# Nanobody variants against an Hpt domain-containing protein from Undibacterium

Target sequence: MPAFNYAAALQAADPEIIDIMAAPFLAALPQYLQDIETAASEQRHSDLRRHAHTLKGLAGNFGAEPIVSLSHTIEELGKQEQSAEAQPLLTTLKNELREFITVLSASA

Starting nanobody, numbered sequentially rather than by an antibody scheme: EVQLVESGGGLVQAGGSLRLSCAASGSISDDDMMGWYRQAPGKQRVVVASILGGDRTGYSNSVKGRFTISRDNAKNTVYLQMNSLKPEDTAVYYCWLNDDDNRFYWGQGTQVTVSS

Computed backbone of the complex, before any changes:
């Protein structure tokens, strides 16, 4: 099973947008991930939807499709007021983010 | 479609201050990430500051403690307060906006020149 190739996705993305967005994304990510975790654990449905929607858009700038897909699923769970169901997805999201951050940091 | 217009650049001596403004033609919200990047002649662009929401800010190491980004959503404007300016801060400064639908905008830039 091949892991998603974040390096290839970055090479296909718009280099001017990557040059601008990489640093802001990396800077915002720790707090944004904590906000998503808190919203899921406290069942703050509207907050979870909003935070996941923003992460989805930020990750989309880089072609980071597994993160976009996970964020979209979490956004929908918030919309359905099923925020507790996002908890199992958070482990997978963290793992994908860790892998993506390594690749993005090396190319920035 | 959003248009961004920067203002407030100019010539200043080292140690001085400038405040840049970036006016957006449309409504901005706390879900939009905004920021500033700069580009000096012959160098790659460098992101200087970013803001998401009211107080989720980020800064490059070279400007931390000297620059402050802020926003006023009612005026559709983002600001960069630049203090303790150094010659290496000389660049064209561009405002940018990334909305949560993955649309990206930037302006035409404003020149900042810091003399020694």
């Amino acid at each position: 099973m091949p892991a998603f190739n974040y390096a290839a996705a970055l090479q296909a993305a718009d280099p001017e947008i990557i040059d601008i967005m990489a640093a802001p994304f990396l800077a915002a990510l720790p707090q944004y991930l904590q906000d998503i975790e808190t919203a899921a654990s406290e069942q703050r449905h509207s907050d979870l939807r909003r935070h996941a929607h923003t992460l989805k858009g930020l990750a989309g700038n880089f072609g980071a499709e597994p993160i976009v897909s996970l964020s979209h699923t979490i956004e929908e769970l918030g919309k359905q007021e099923q925020s507790a169901e996002a908890q199992p997805l958070l482990t997978t999201l963290k793992n994908e983010l860790r892998e993506f951050i390594t690749v993005l940091s090396a190319s920035a | 479609e959003v248009q961004l217009v920067e203002s407030g650049g100019g010539l200043v001596q080292a140690g001085g201050s400038l405040r840049l403004s970036c006016a957006a033609s449309g409504s901005i919200s706390d879900d939009d990430m905004m920021g500033w990047y700069r580009q000096a002649p012959g160098k790659q662009r460098v992101v200087v500051a970013s803001i998401l929401g009211g107080d989720r800010t980020g800064y490059s190491n070279s400007v931390k403690g000297r620059f402050t980004i802020s926003r006023d959503n009612a005026k559709n404007t983002v600001y960069l307060q630049m203090n303790s300016l150094k010659p290496e801060d000389t660049a064209v400064y561009y405002c940018w906006l990334n909305d949560d639908d993955n649309r990206f905008y930037w302006g035409q830039g404003t020149q900042v020149t810091v003399s020694s």

All structures and binding changes here are computed predictions, not measurements.

## Around the target's Arg50 and Asn61

What does asparagine in place of the nanobody's Asp31 do?

Prediction: Binding is expected to stay about the same. This CDR1 residue gives up a salt bridge with the target's Arg50 and only grazes Arg50 and Thr54, suggesting the charge pair contributes little. The starting design remains the template for further substitutions.

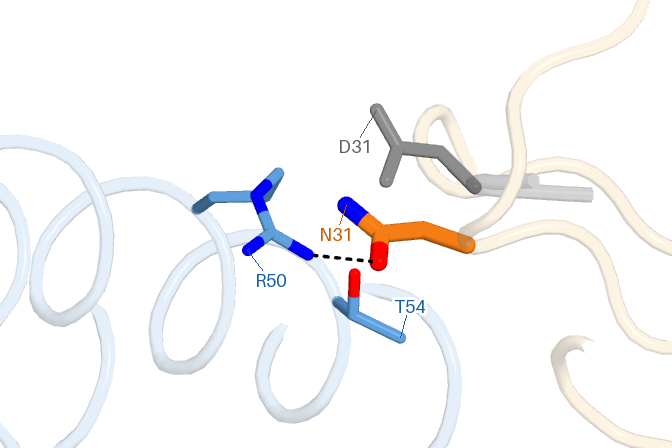
Asp31 to asparagine near Arg50 and Thr54, with the old side chain gray, the new orange and target residues blue. In every panel, a dashed line is a polar contact in that particular model; some don't hold up in repeat predictions, and the text doesn't count them.

How do tyrosine in place of Met33 and histidines in place of Asn98 and Asp100 fare?

Prediction: The variant is predicted to bind worse. In the template, Met33 rests on the target's Leu58, Asn98 hydrogen-bonds to its Asn61, and Asp100 meets its His53. No reliable complex emerges to show which substitution matters.

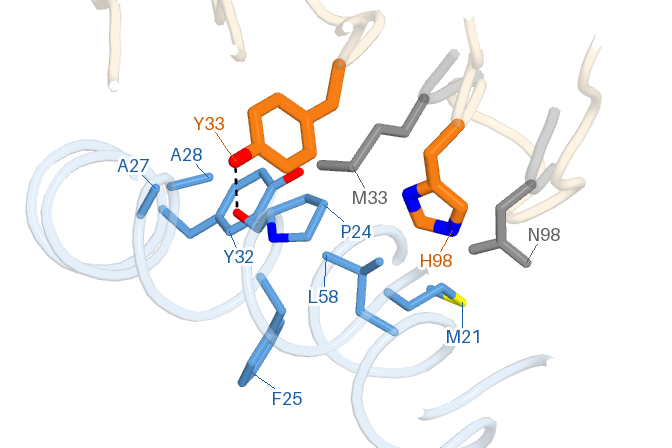
His98 and Tyr33 with target residues including Met21, Pro24 and Leu58.

What about isoleucine in place of Asn98 alone?

Prediction: This is a poorer predicted binder, with uncertain placement. Asn98, in CDR3, lies against the target's Met21 while bonding to its Asn61. Isoleucine's side chain cannot hydrogen-bond, which may be part of the cost.

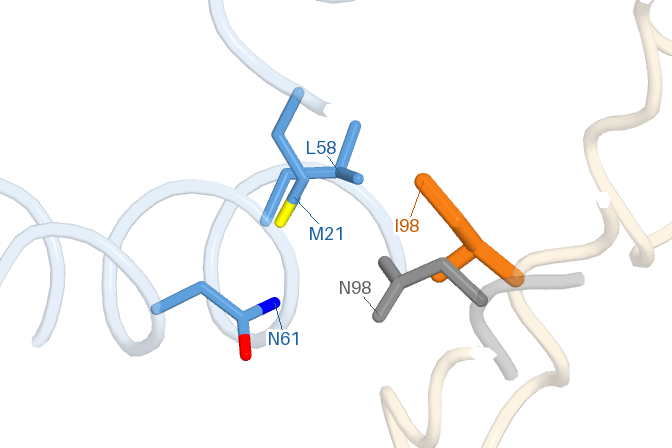
Ile98 with the target's Met21, Leu58 and Asn61.

And isoleucine in place of Asn98 with proline in place of Asp100?

Prediction: The pair is expected to hurt and yields no dependable pose. Proline restricts the backbone where Asp100 hydrogen-bonds to the target's His53, but Ile98 alone could account for the result.

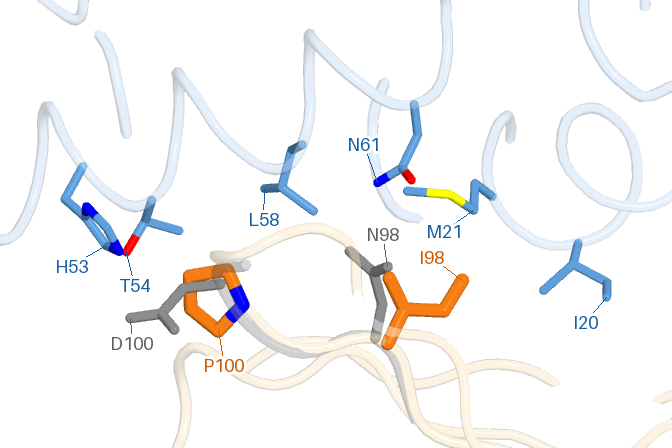
Ile98 and Pro100 with target residues including Met21, His53 and Asn61.

What follows from isoleucine in place of Ser50 and serine in place of Asn98?

Prediction: Worse binding is predicted, again without a trustworthy pose. Isoleucine adds bulk where Ser50 meets the target's Pro24, and serine may be too short to reach its Asn61. Either could be responsible.

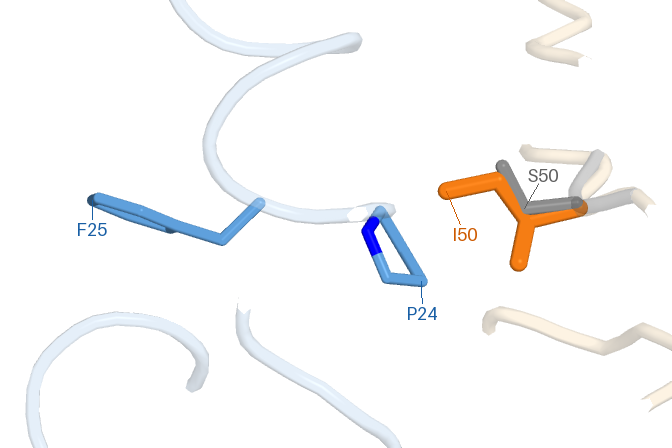
Ile50, laid onto the earlier pose, near the target's Pro24 and Phe25.

How about leucines in place of Met33 and Phe104, plus tyrosine in place of Asn102?

Prediction: The trio is a poorer predicted binder. In the template, Phe104 covers the target's hydrophobic Ile17, Ile20 and Met21, which a smaller leucine might do less well. With the pose unresolved, the effects cannot be separated.

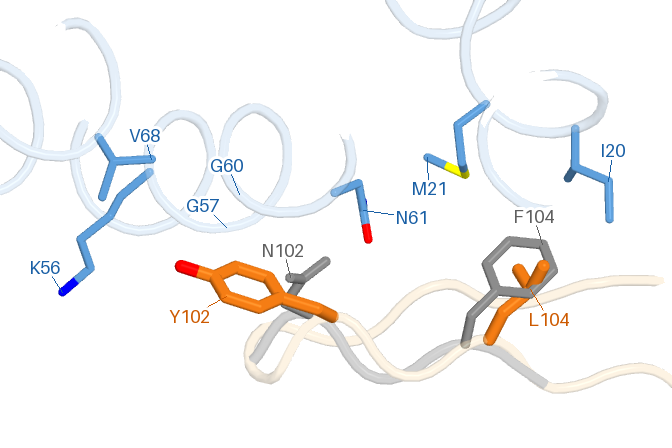
Tyr102 and Leu104 with target residues including Ile20, Met21 and Asn61.

What does glycine in place of Asn102 do?

Prediction: It is expected to help, and this variant becomes the template. Asn102 only skims the target's Gly57, Gly60 and Asn61; glycine adds no contact, and the nanobody's Trp106 leaves the target's Ile20. Contacts do not explain the gain, though glycine may let CDR3 turn more easily.

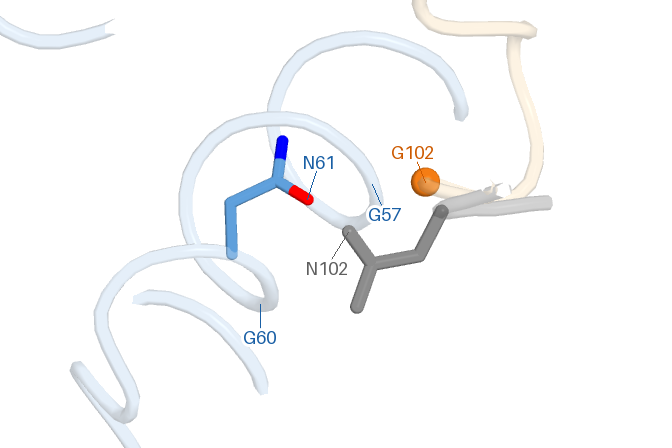
Gly102 near the target's Gly57, Gly60 and Asn61.

## The CDR2 and CDR3 loops

What comes of lysine in place of Arg56 and aspartate in place of Arg103?

Prediction: The variant is predicted to bind far better, and both substitutions enter the template. The nanobody shifts. Where Arg56 touched the target's Gln31 and paired with its Asp35, Lys56 lies along Pro24, Ala27 and Ala28. The nanobody's Ser50 gains a hydrogen bond to the target's Ile20 backbone, and Asp31 meets the target's Thr54. Position 103 has no lasting contact before or after, but neither substitution can be credited alone.

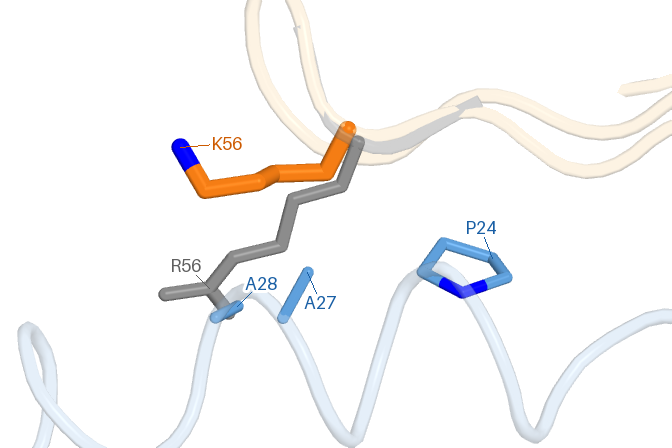
Arg56 to lysine by the target's Pro24, Ala27 and Ala28, with the old binder laid onto the new pose.

How does aspartate in place of Asn98 fare?

Prediction: It is a far poorer predicted binder, with no reliable pose. Aspartate keeps the shape but cannot donate a side-chain hydrogen bond to the target's Asn61, and it brings charge beside the target's nonpolar Met21. A neutral amide seems to suit this spot.

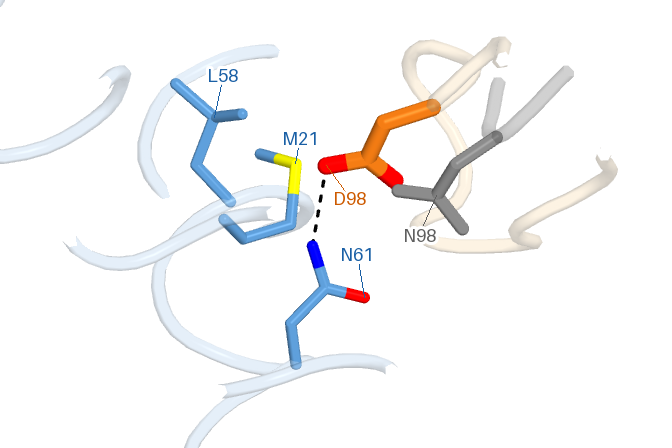
Asp98 with the target's Met21, Leu58 and Asn61.

What about phenylalanine in place of Asp100?

Prediction: This is expected to hurt greatly. The ring extends contact from the target's His53 to Arg50 and Thr54, and the backbone bonds to His53, but the nanobody's Asp31 loses its hydrogen bond to Thr54. The ring may crowd that partnership.

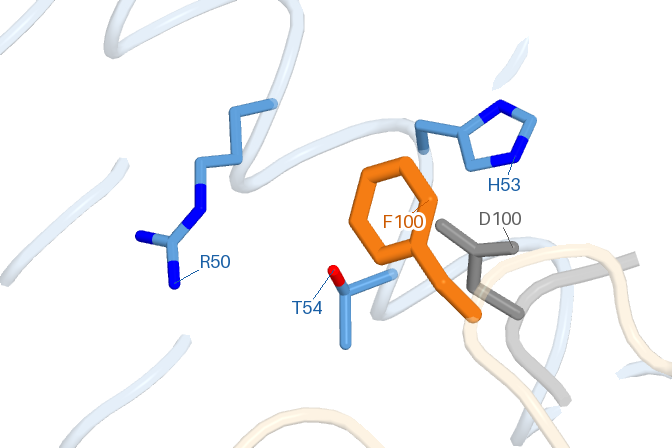
Phe100 with the target's Arg50, His53 and Thr54.

What happens with alanine in place of Lys56 and aspartates in place of Trp96 and Asn98?

Prediction: Far worse binding is predicted, and the placement is uncertain. Alanine shortens the chain lying along the target's Pro24, Ala27 and Ala28, while Asp96 puts charge near its Ile20 and Met21. Asp98 is already costly alone, so the others cannot be judged.

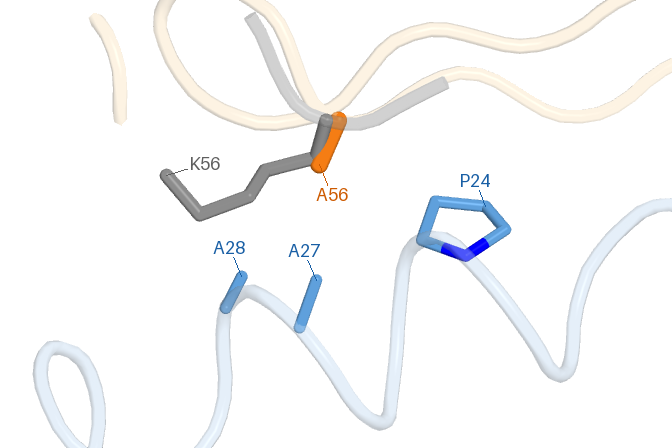
Ala56 near the target's Pro24, Ala27 and Ala28.

What does arginine in place of Thr57 do?

Prediction: The variant is predicted to bind worse. Both side chains merely brush the target's Ala23 and Pro24, so the contacts offer no explanation.

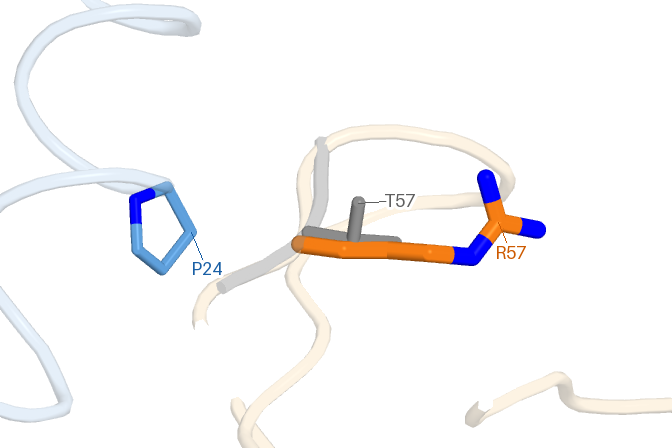
Arg57 near the target's Pro24.

How do asparagine in place of Asp32, arginine in place of Lys56 and leucine in place of Asp100 fare?

Prediction: Together they make a better predicted binder, the new template. Arg56 keeps lysine's contacts and adds a hydrogen bond to the target's Ala27 backbone. Leu100 spreads from the target's His53 onto Thr54, Gly57 and Leu58, plausibly a good nonpolar fit, although the nanobody's Asp101 loses a hydrogen bond to His53. Position 32 makes no steady contact either way. Each substitution's share is unknown.

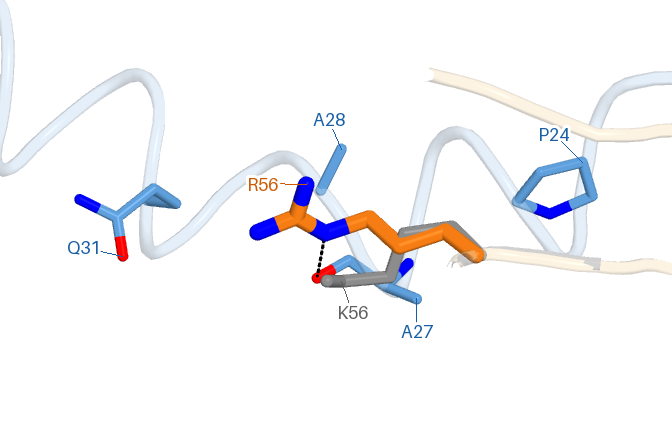
Lys56 to arginine with the target's Pro24, Ala27, Ala28 and Gln31.

## Near the target's Pro24 and Thr54

What about phenylalanine in place of Asp31 and tyrosine in place of Arg56?

Prediction: The pair is expected to hurt greatly. Phe31 touches the target's Tyr32 and Thr54, and Tyr56 still covers its Pro24, Ala27 and Ala28. However, the hydrogen bonds to Thr54 and the Ala27 backbone both vanish, and aromatic contact apparently does not compensate.

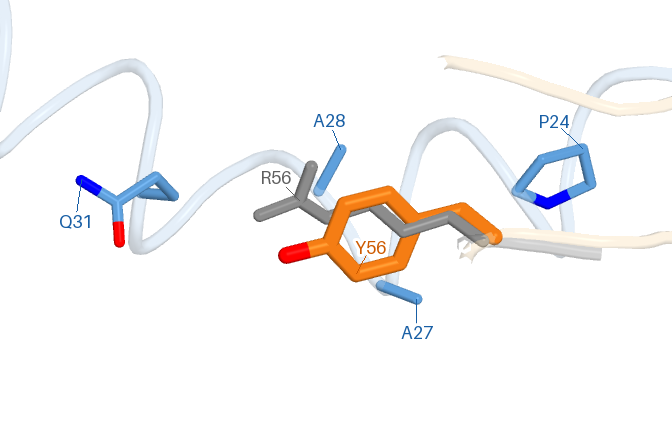
Tyr56 with the target's Pro24, Ala27, Ala28 and Gln31.

What follows from glutamate in place of Asp31, tyrosine in place of Leu52 and methionine in place of Leu100?

Prediction: This variant is predicted to bind far worse. In a shifted pose, Glu31 pairs with the target's Arg50 and hydrogen-bonds to its His51 and Thr54. Tyr52 abandons leucine's seat among the target's Pro24, Tyr32 and Leu58 for Ala28 and the Ala27 backbone. Met100 has only a backbone bond to the target's His53, and Ser50 leaves the target's Ile20. Lost packing may outweigh the new polar bonds.

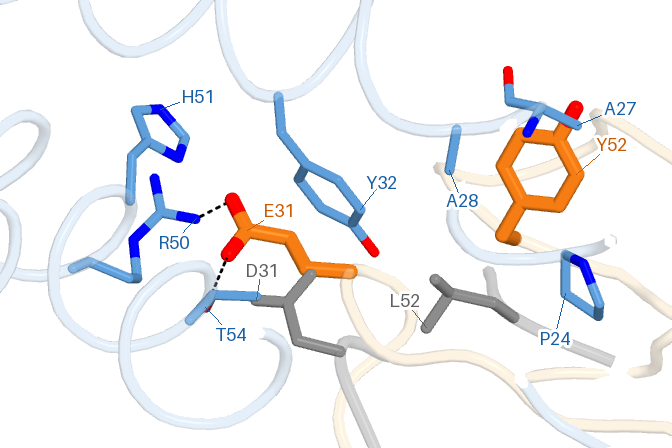
Tyr52 and Glu31 with target residues including Ala27, Tyr32, Arg50 and Thr54.

How does glutamate in place of Ser50 fare?

Prediction: It is a far poorer predicted binder. The hydrogen bond to the target's Ile20 backbone disappears, and Glu50 sits against its Pro24. The nanobody shifts, pulling Leu52 off the target's Pro24 and Leu58, although Arg56 regains the salt bridge to the target's Asp35. This site probably has little tolerance for a long, charged side chain.

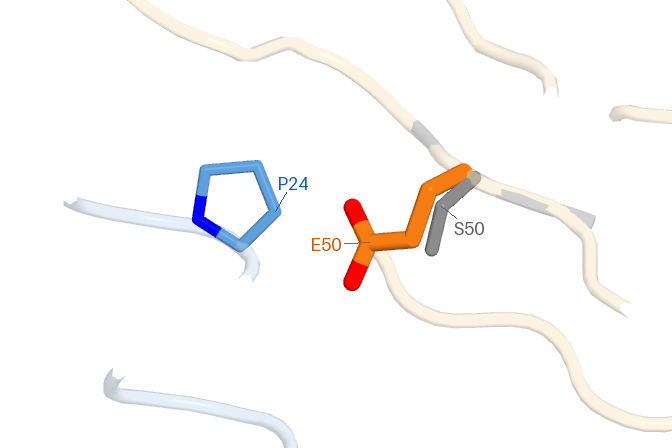
Ser50 to glutamate near the target's Pro24, with the old binder laid onto the new pose.

What does arginine in place of Thr57 do on this template?

Prediction: Little change in binding is expected, and the template stands. Either residue again just grazes the target's Ala23 and Pro24, so the earlier penalty may depend on the surrounding sequence.

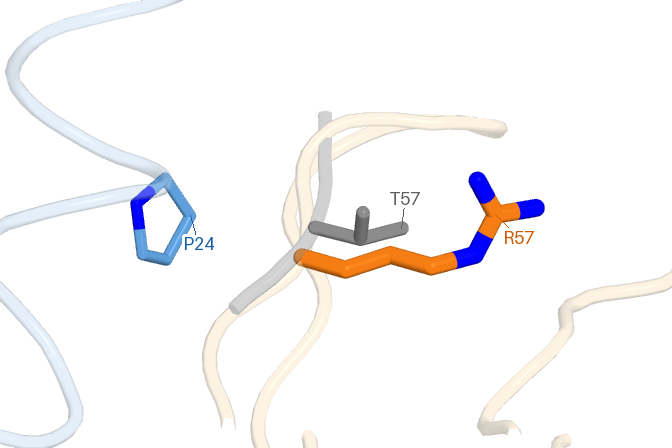
Thr57 to arginine beside the target's Pro24.

## CDR3 beside the target's Met21

What comes of tyrosine in place of Asn98 and glutamine in place of Gly102?

Prediction: Far worse binding is predicted. Tyr98 retains the contact with the target's Met21 and the hydrogen bond to its Asn61, adding Leu58 and a bond to the Gly57 backbone. Gln102 stays peripheral, while Ser50 loses its packing against the target's Ile20. The contacts hardly explain the drop; added bulk or the loss of glycine's flexibility might.

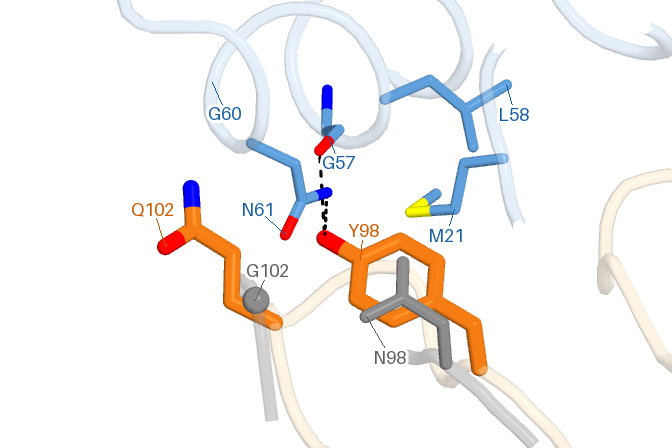
Tyr98 and Gln102 with the target's Met21, Gly57, Leu58, Gly60 and Asn61.

And arginine in place of Phe104?

Prediction: The substitution is expected to hurt. Arginine trades the ring's contact with the target's Ile17 and Met21 for a salt bridge to its Asp14. The nanobody shifts, and Ser50 loses the target's Ile20. Covering this hydrophobic patch appears to matter more than the charge pair.

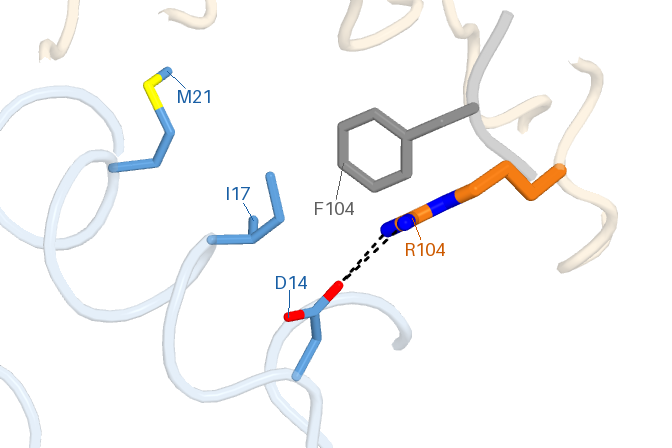
Arg104 with the target's Asp14, Ile17 and Met21.

## The interface as a whole

Best design: EVQLVESGGGLVQAGGSLRLSCAASGSISDDNMMGWYRQAPGKQRVVVASILGGDRTGYSNSVKGRFTISRDNAKNTVYLQMNSLKPEDTAVYYCWLNDLDGDFYWGQGTQVTVSS

It carries Asn32, Leu100, Gly102 and Asp103, with Arg56 restored. It is predicted to bind far better than the starting nanobody, with a confidently modelled interface.

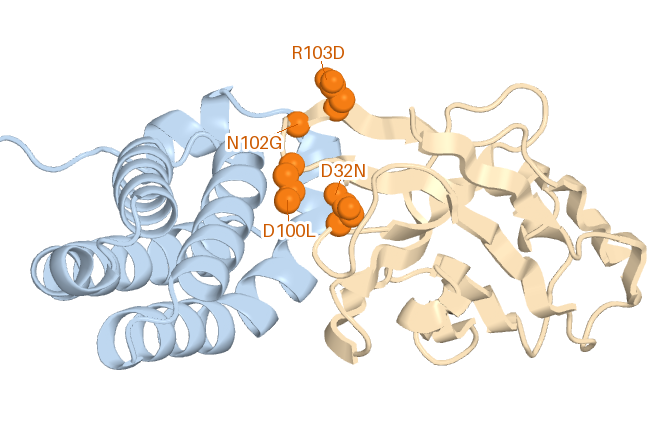
The final complex, target pale blue and nanobody pale orange, with side chains that differ from the start as orange spheres.

The predictions favor nonpolar cover of the target's helices. The nanobody's Phe104 lies on Ile17 and Met21, Val47 and Trp96 on Ile20, Met33 on Met21 and Pro24, Leu52 among Pro24, Tyr32 and Leu58, and Leu100 along His53, Thr54, Gly57 and Leu58.

They also favor compact hydrogen-bonding side chains: Asp31 for the target's Thr54, Ser50 for its Ile20 backbone and Asn98 for its Asn61. Every variant replacing Asn98 is predicted to bind worse. Nanobody position 56 appears to suit a long lysine or arginine beside the target's Ala27, and position 102 suits glycine.

The predictions argue against negative charge at nanobody positions 50 and 98, phenylalanine at 100 and arginine at 104. They give no support to trading hydrophobic packing for salt bridges at the rim.